A minibinder against bacterial adenylate kinase

The binder covered a surface of bacterial adenylate kinase built mainly from helices and the loops beside them. Much of it was charged, with many lysines and arginines and several acidic residues, but it also offered nonpolar side chains and exposed backbone groups. The starting minibinder, 91 residues long, met it with strands, loops and parts of two helices. No binding measurements enter this account, and every structure and effect is a prediction.

Target sequence: MAYKLIFLGSPGAGKGTIAQKLAEHLQIPHISTGDIFRSNIKNRTPLGLQVESITSSGALVPDELTIALVQDRLQQHDASTGYILDGFPRTIPQAVALDNLASIDIAINFVVPQEVVIARLSGRLTCSGCGRGYHKIDFPPKTPNVCDICGNALITRKDDTMEAIQYRLTVYEKETAPLIQYYQEKHILANLNSNQNLENVFMELLQTLQQVNK

Starting binder: MSENDPKLFFEIPASLTEEDIEELVSLFEKKVGDKLEGNVSPIDEDYNLIALIGEGLKNFTEEDFEEIAKLAMKELKISIKNLSFLSYSNQ

Computed backbone of the complex, before any changes:
């Protein structure tokens, strides 16, 4: 089965993990804006040279360039039967432009209560030495604050602090919520309960996709 | 800024302050022994792309990046990832 998908959701909803699992399951690419930028810069494509110049100057990449980069990526042969878009669109103009580029089958909104998001992100611990991930409650170390693998201290990353979590939720409200409304009004939005273990979230996703008329 | 200067691209959390970014760039400057220009572009709601630019990166390696990534985590509690390794014009 091949689908052209958009993934939306709040930080901590787990959409990235599910996107990777679904991409492997369906044998379709997981397409992220970061990967598009890096690939075009590395390969020195005409669009990549423009991104390089803009980024090196500290200027903001305009929507028109981001749209062109995505258009170029979607025309590659591995994207002909389907893909999972993650991180694009980020704005309503980008969503409108995407409608002119492709027939999106469905937008999946990963839904999770805010208190669960806070618990998931604020409880994360990372080994300062080897980078192994832990969670204070869900996946604790054997010895408090000590990595099971290398013995280095476990820390809370700056992006897992309450300040960082609140910033990410603010960005979500400004950028992603309007997109949810946009795709809801087009009748191609599906809400996925992401307050479940990974396997149950994935099974619900597959059931949702089977209901899409193609 | 010269188009021929070596460049290093990677991702940082979008939530980092300017002060956090300056501290991160300092780790790279200490490693290469030279000043670097650091420019940040948003790429999604979770991550920004950062470009580090300067001649000091001429001999910079993936091993150097891995070393700095460990220092950034240990000293600054900052995760850096998705290295798009050196992109520069060949002469």
């Amino acid at each position: 089965m091949a689908y052209k998908l958009i993934f939306l959701g709040s930080p901590g909803a787990g959409k990235g993990t599910i996107a990777q699992k679904l991409a492997e399951h369906l044998q379709i690419p997981h397409i992220s804006t970061g990967d598009i930028f890096r690939s075009n810069i590395k390969n020195r494509t005409p669009l990549g040279l423009q991104v390089e110049s803009i980024t090196s100057s500290g200027a903001l990449v305009p929507d028109e360039l981001t749209i062109a980069l995505v258009q170029d990526r979607l025309q590659q042969h591995d994207a002909s039967t389907g893909y999972i878009l993650d991180g694009f669109p980020r704005t309503i103009p980008q969503a409108v432009a995407l409608d002119n580029l492709a027939s999106i089958d469905i937008a999946i909104n990963f839904v999770v209560p805010q208190e669960v998001v806070i618990a998931r992100l604020s409880g994360r611990l990372t080994c300062s030495g080897c980078g192994r991930g832990y969670h204070k409650i869900d996946f604790p170390p054997k010895t408090p604050n000590v990595c099971d693998i290398c013995g280095n201290a476990l820390i809370t990353r700056k992006d897992d602090t309450m300040e960082a979590i609140q910033y990410r939720l603010t960005v979500y409200e400004k950028e992603t919520a309007p997109l949810i409304q946009y795709y809801q009004e087009k009748h191609i939005l599906a809400n996925l309960n992401s307050n479940q273990n990974l396997e149950n979230v994935f099974m619900e996703l597959l059931q949702t996709l089977q209901q899409v008329n193609k | 800024m010269s188009e021929n200067d070596p460049k290093l691209f990677f991702e940082i959390p979008a939530s980092l302050t300017e002060e956090d970014i300056e501290e991160l760039v300092s780790l790279f400057e200490k490693k290469v022994g030279d000043k670097l220009e650091g420019n940040v572009s948003p790429i999604d709601e979770d991550y920004n792309l950062i470009a580090l630019i300067g001649e000091g990166l001429k001999n910079f390696t993936e091993e150097d990046f891995e070393e700095i990534a460990k220092l950034a985590m240990k000293e600054l509690k900052i995760s850096i990832k998705n290295l798009s390794f050196l992109s520069y014009s060949n002469q």

Each candidate carried one or more binder mutations and was compared with the baseline, the best design up to that point.

The first candidate changed isoleucine 53 to tyrosine, on the binder's third strand, and was predicted to leave the stability of the complex about the same. Isoleucine had packed against the target's Ser56, whereas tyrosine hydrogen-bonded to that residue's backbone. Meanwhile, binder Ser41 lost its hydrogen bond to the backbone of target Ala59, so gain and loss may have cancelled. The mutation was not kept.

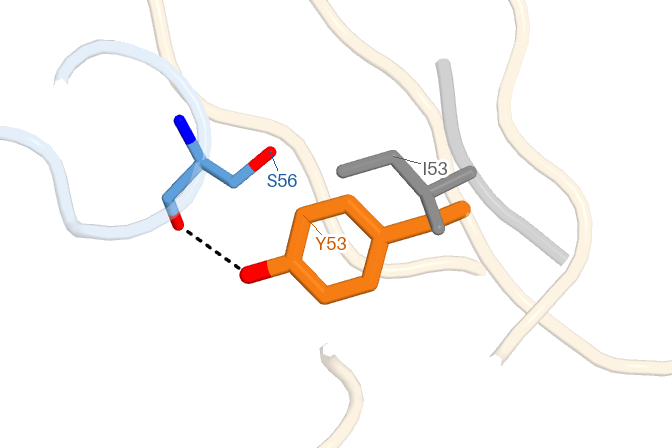
Isoleucine 53 to tyrosine beside target Ser56, with the old side chain in gray, the new one in orange and target residues in blue. Only one of the repeated predictions is pictured each time, with dashes for its possible hydrogen bonds; the text counts only contacts that most of the models share.

Glutamate 11 to arginine, alanine 14 to tryptophan and aspartate 44 to tyrosine came together, and were predicted to destabilize the complex severely. Binder Glu11, on the first strand, had formed a salt bridge with target Arg38. Ala14, in a loop, had grazed target Tyr167, and the backbone of Asp44, on the second strand, had hydrogen-bonded to target Arg90. The candidate could not be placed reliably on the target. Charge repulsion and crowding by the new rings were both plausible, but no single mutation could be blamed.

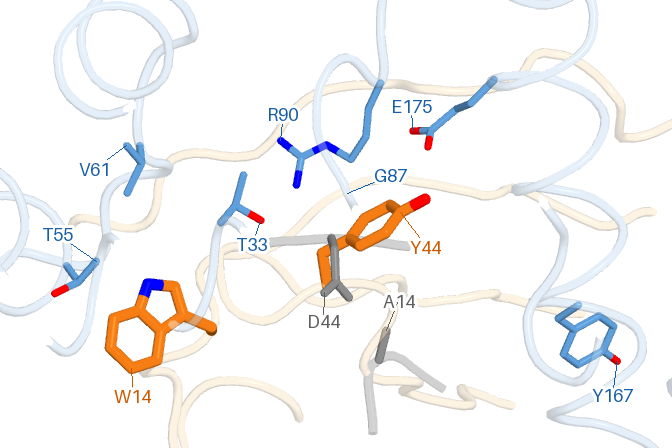
Aspartate 44 to tyrosine and alanine 14 to tryptophan, with target residues including Thr33, Arg90 and Tyr167.

Combining serine 15 to tyrosine, serine 41 to arginine and serine 87 to histidine made little predicted difference to stability. The binder's loop residue 15 shifted its packing from target Ala164 and Tyr167 to Tyr167 and Arg168. On the second strand, arginine gave up serine's hydrogen bond to target Thr55 but stretched along Gly58, Ala59 and Leu60, bonding to backbone there. Histidine, in a loop, lost serine's hydrogen bond to target Glu52. Contacts seemed to have been traded evenly, and the starting design remained the baseline.

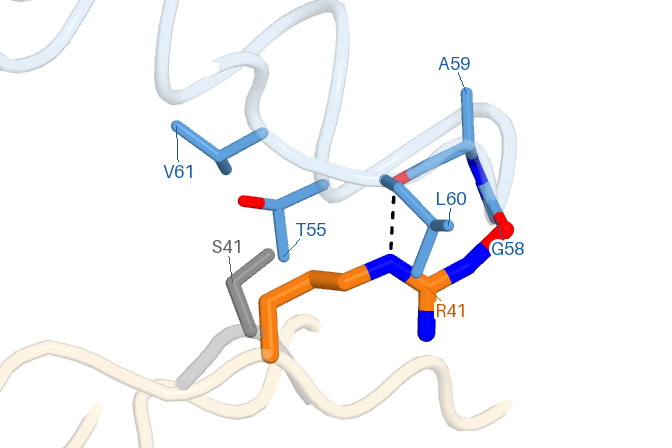
Serine 41 to arginine, with target Thr55, Gly58, Ala59, Leu60 and Val61.

Leucine 86 to tyrosine, on the fourth strand, was predicted to stabilize the complex. Leucine had made no consistent contact with the target, while tyrosine packed against its Arg44. Aromatic rings often lie favorably against arginine's flat, charged end, which may explain the gain. Packing on target Thr55 also passed from binder Phe9 to Ala51. This candidate became the baseline.

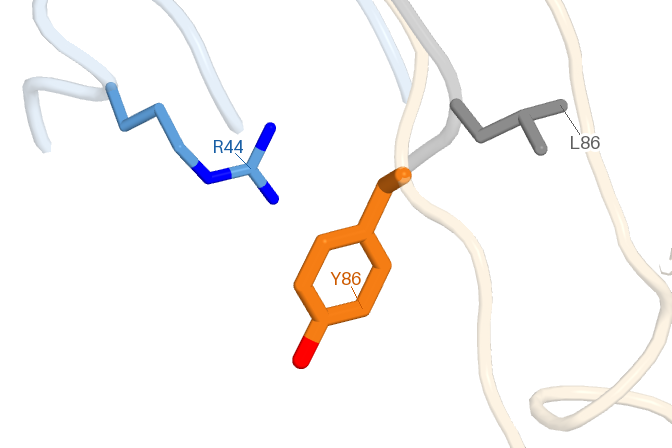
Leucine 86 to tyrosine near target Arg44, with the old binder laid onto the new pose.

With tyrosine 86 to phenylalanine, predicted stability hardly moved. Phenylalanine packed against target Arg44 as tyrosine had, suggesting that the ring mattered more than its hydroxyl group. Tyrosine stayed.

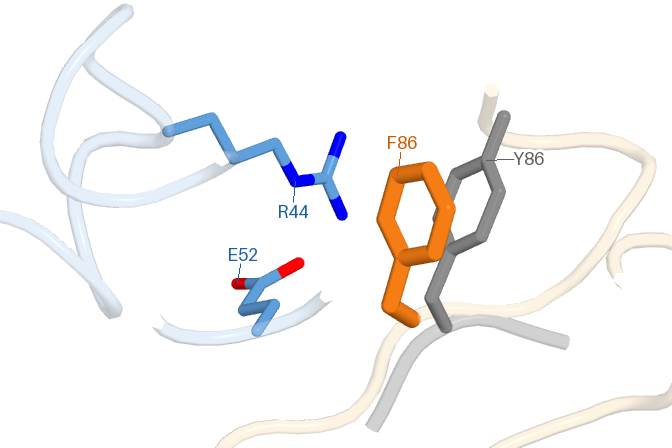
Tyrosine 86 to phenylalanine, with target Arg44 and Glu52.

The next candidate, glutamate 11 to aspartate, was predicted neither to stabilize nor to destabilize the complex appreciably. The shorter acid preserved both the salt bridge and the packing with target Arg38. Binder Lys7 gained polar contacts with target Glu52 and Ser56, while some packing disappeared, including that of binder Leu49 on target Ile41. Glutamate was retained.

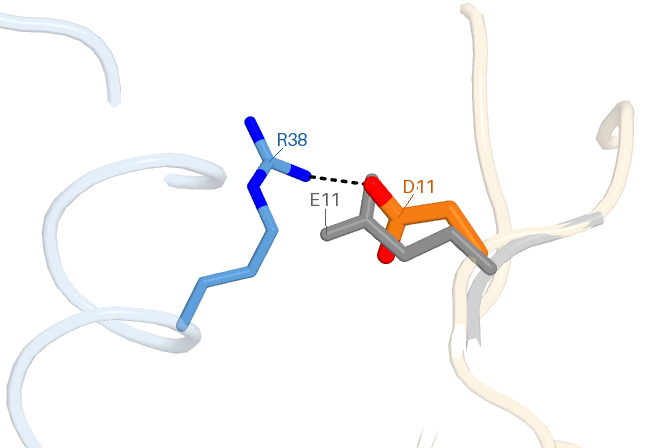
Glutamate 11 to aspartate, with target Arg38.

Mutating alanine 51 to glutamate, on the third strand, was predicted to destabilize the complex greatly. Alanine had packed against target Thr55. Glutamate hydrogen-bonded to Thr55 and Ser56 but brought its negative charge close to the target's Glu52, and the binder's Lys7, Asn39 and Leu49 each lost packing. Repulsion and the cost of fitting a long, charged side chain here probably outweighed the new bonds.

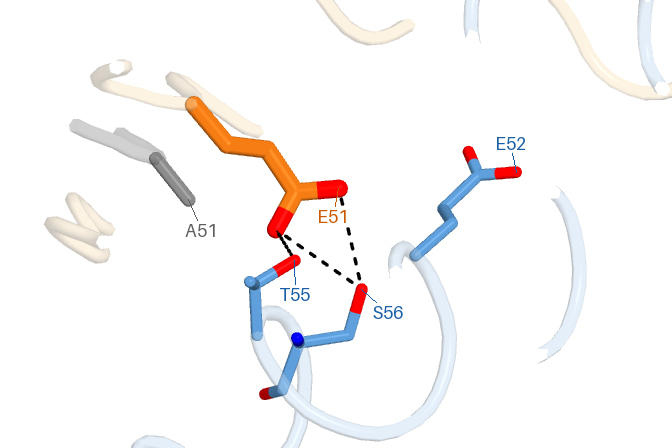
Alanine 51 to glutamate, with target Glu52, Thr55 and Ser56.

Serine 84 to valine, on the fourth strand, left predicted stability essentially unchanged. Serine had only brushed target Ile41 and Glu52, and valine packed against Lys42 instead. Binder Lys81 no longer lay close to the similarly charged target Arg38, but binder Ala51 lost its packing on Thr55. With no net benefit, the baseline stood.

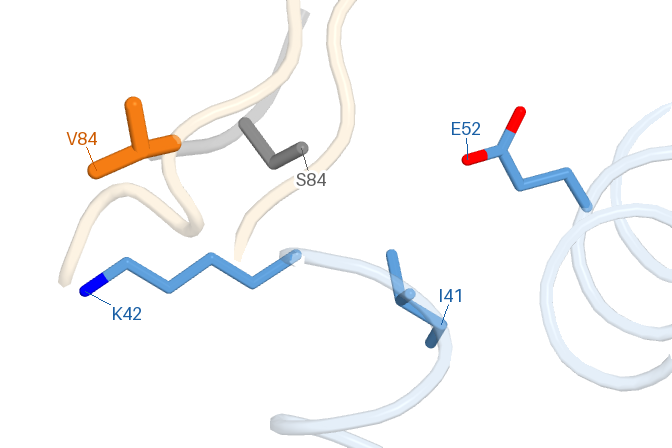
Serine 84 to valine, with target Ile41, Lys42 and Glu52.

Aspartate 20 to glutamate, serine 41 to alanine and serine 84 to valine together had no clear effect on predicted stability. On the binder's first helix, glutamate kept aspartate's salt bridge and packing with target Lys158. Alanine still packed on target Thr55 but could not make the hydrogen bond that serine, in this baseline, made to the backbone of Val61. Valine merely skimmed target Lys42. That serine bond appeared dispensable, at least in this combination, though none of the mutations was adopted.

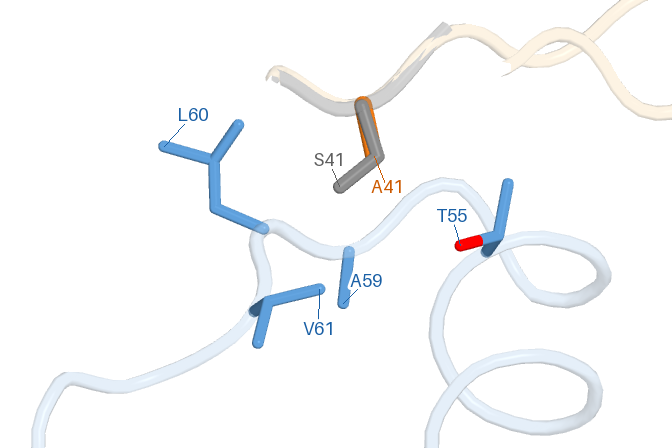
Serine 41 to alanine, with target Thr55, Ala59, Leu60 and Val61.

The complex was predicted to be about as stable after the loop mutation glutamate 45 to glutamine. Glutamate had formed a salt bridge with target Lys15 while sitting near the negative Asp86. Neutral glutamine shed both the attraction and the repulsion and hydrogen-bonded to the backbone of target Gly9. These effects may have balanced, and glutamate remained.

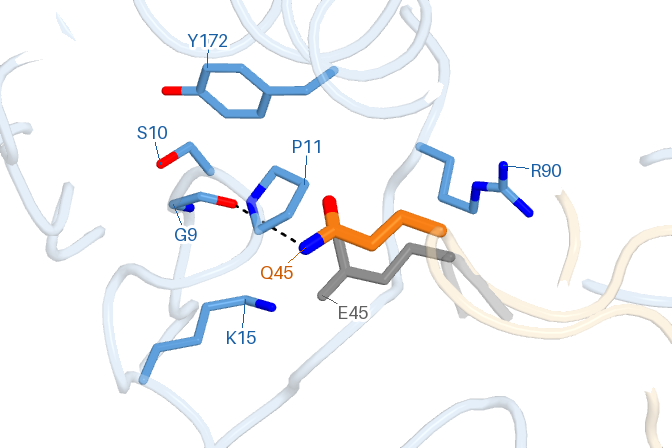
Glutamate 45 to glutamine, with target residues including Gly9, Lys15 and Arg90.

Another candidate joined leucine 16 to phenylalanine, alanine 51 to arginine and isoleucine 78 to tryptophan, a set predicted to destabilize the complex sharply. In the binder's loops, Leu16 had lightly touched target Lys158 and Ile78 had packed against it, while Ala51 had rested on target Thr55. No dependable arrangement of the complex emerged. All three replacements were larger, so crowding was a reasonable guess. Both long, charged replacements for Ala51 had now appeared in poor candidates, although arginine's own share was unknown.

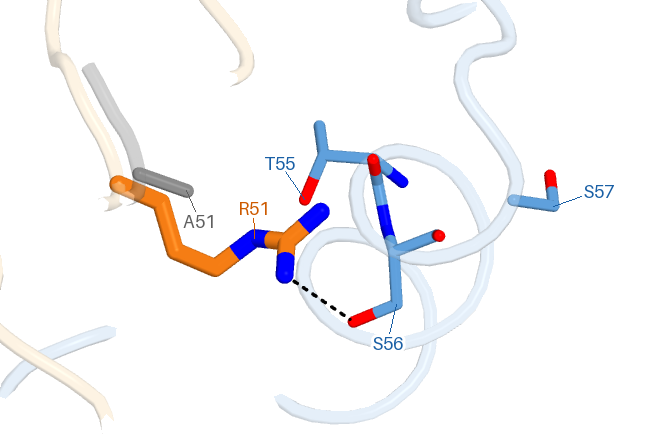
Alanine 51 to arginine, with target Thr55, Ser56 and Ser57.

Phenylalanine 9 to tyrosine, serine 41 to glutamate and isoleucine 43 to alanine produced no appreciable shift in predicted stability. On the first strand, residue 9 exchanged packing on target Glu52 for packing on Ile41 and a hydrogen bond to Thr55. Glutamate kept serine's bond to the backbone of target Val61 and added packing on Phe37, Leu60 and Val61. Nearby on the second strand, alanine lost isoleucine's contact with Phe37, and binder Leu49 and Ala51 lost packing too. The longer residue 41 may have compensated, but the baseline did not change.

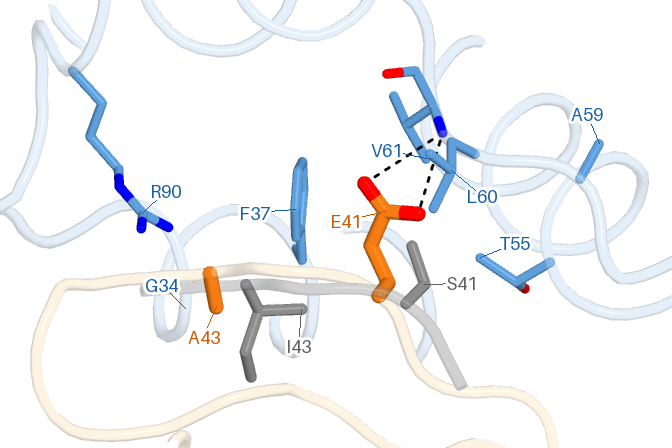
Serine 41 to glutamate and isoleucine 43 to alanine, with target residues including Phe37, Thr55, Leu60 and Val61.

For phenylalanine 9 to isoleucine, the prediction was again a complex of similar stability. Isoleucine packed against target Glu52 as the ring had, although binder Leu49 lost contact with target Thr55. An aromatic side chain seemed unnecessary here.

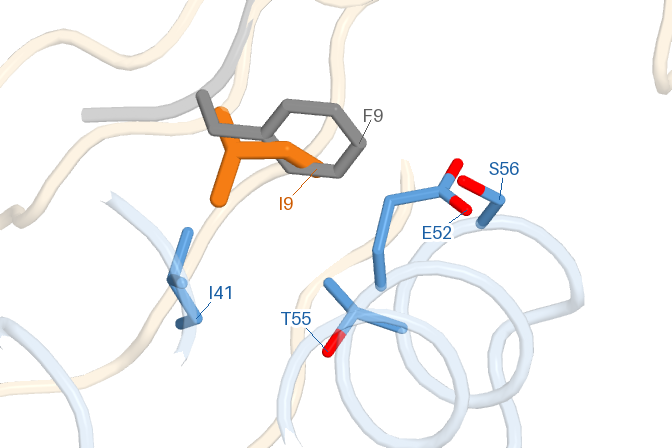
Phenylalanine 9 to isoleucine, with target Ile41, Glu52, Thr55 and Ser56.

Phenylalanine 9 to valine likewise left predicted stability about level. The smaller side chain scarcely reached target Glu52, which formed a salt bridge with binder Lys7. Binder Ala51 and Tyr86 gained packing while Leu49 lost some, so neighbors may have made up for the missing bulk. Phenylalanine stayed in the baseline.

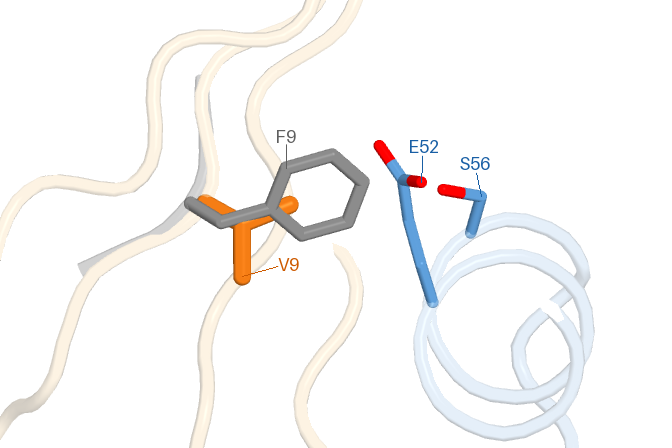
Phenylalanine 9 to valine, with target Glu52 and Ser56.

Tyrosine 47 to phenylalanine, on the third strand, was predicted to stabilize the complex. Either ring made only glancing contact with target Arg38, so the residue's own contacts did not explain the result. Binder Leu83, however, began packing against target Arg38 and Ile41. Removing the hydroxyl may have let the fourth strand settle against the target. This candidate became the baseline.

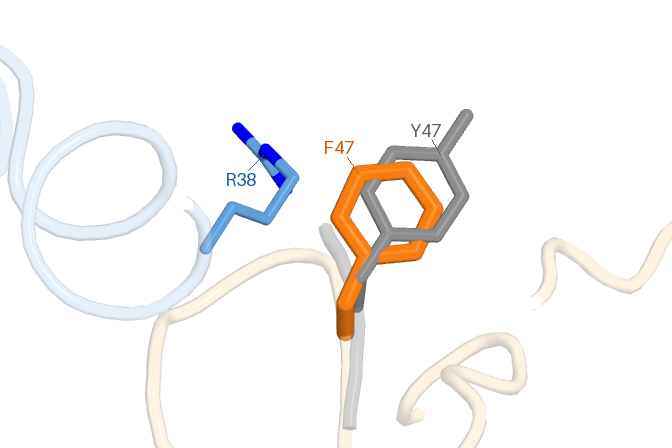
Tyrosine 47 to phenylalanine, with target Arg38.

Glutamate 11 to aspartate was then tried on this baseline, where it was predicted to destabilize the complex. The salt bridge with target Arg38 survived, but the packing against it did not. Despite gains elsewhere, binder Asp44 and Leu49 also lost packing on target Gly34 and Ile41, respectively. Aspartate had kept the Arg38 packing in its earlier, neutral appearance, suggesting that the value of glutamate's extra length depended on its surroundings. Glutamate stayed.

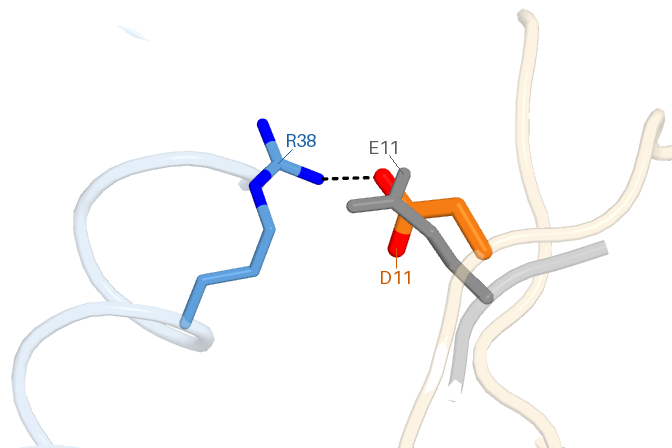
Glutamate 11 to aspartate in the Phe47 binder, with target Arg38.

Lysine 77 to glycine, serine 84 to asparagine and tyrosine 86 to tryptophan were together predicted to stabilize the complex. Glycine, in a loop, gave up lysine's packing on target Ile155 and Arg157 but kept the backbone-to-backbone hydrogen bond with Lys158. Serine 84 had hydrogen-bonded to target Glu52 in this baseline, and asparagine added bonds to Arg44 and the backbone of Ile41. Tryptophan kept the packing on target Arg44, extended it to Leu49 and Glu52, and hydrogen-bonded to Glu52. Binder Leu83 also reached target Lys42, and the backbone of binder Phe85 bonded to Arg44. A better-seated fourth strand was a likely explanation, but no mutation was tested alone. All three were kept.

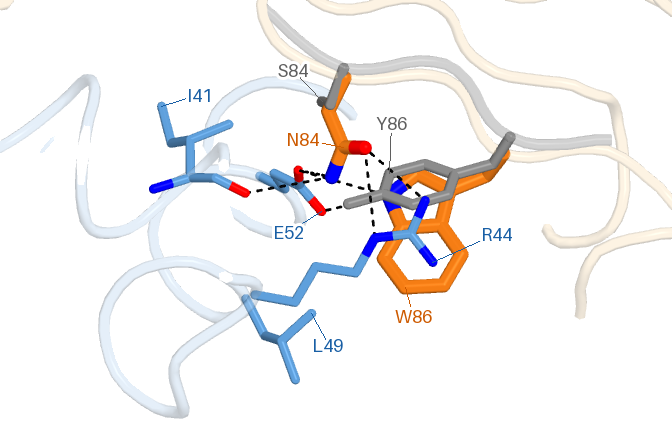
Tyrosine 86 to tryptophan and serine 84 to asparagine, with target Ile41, Arg44, Leu49 and Glu52.

That candidate was the best overall, carrying Phe47, Gly77, Asn84 and Trp86. Its interface was modelled with confidence, and its complex was predicted to be far more stable than the starting one.

Final binder: MSENDPKLFFEIPASLTEEDIEELVSLFEKKVGDKLEGNVSPIDEDFNLIALIGEGLKNFTEEDFEEIAKLAMKELGISIKNLNFWSYSNQ

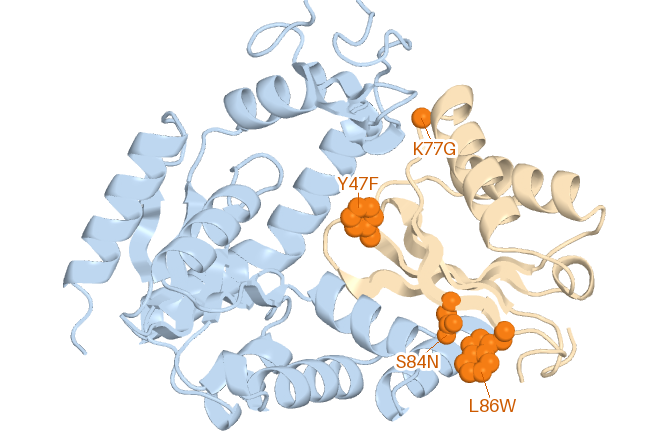
The whole final complex, with the target in pale blue, the binder in pale orange and side chains that differ from the start as orange spheres.

For this target, the predictions favored an aromatic residue at binder position 86 against target Arg44, and phenylalanine over tyrosine at 47. The best combination put tryptophan at 86 and hydrogen-bonding asparagine at 84, with Leu83 packed against target Arg38, Ile41 and Lys42. Glutamate was the safer acid at binder position 11, facing target Arg38, and small alanine suited position 51 against target Thr55.

The modelled interface also rested on an acid at binder position 20 and the backbone of 77, both engaging target Lys158, and on nonpolar Ile43 and Leu49 against target Phe37, Ile41 and Thr55, though their individual worth was not isolated. Binder positions 9, 41, 45 and 53 tolerated the substitutions tried. The predictions argued against glutamate at 51, beside target Glu52, and, less specifically, against introducing several bulky residues at once or bundling them with a charge reversal opposite target Arg38.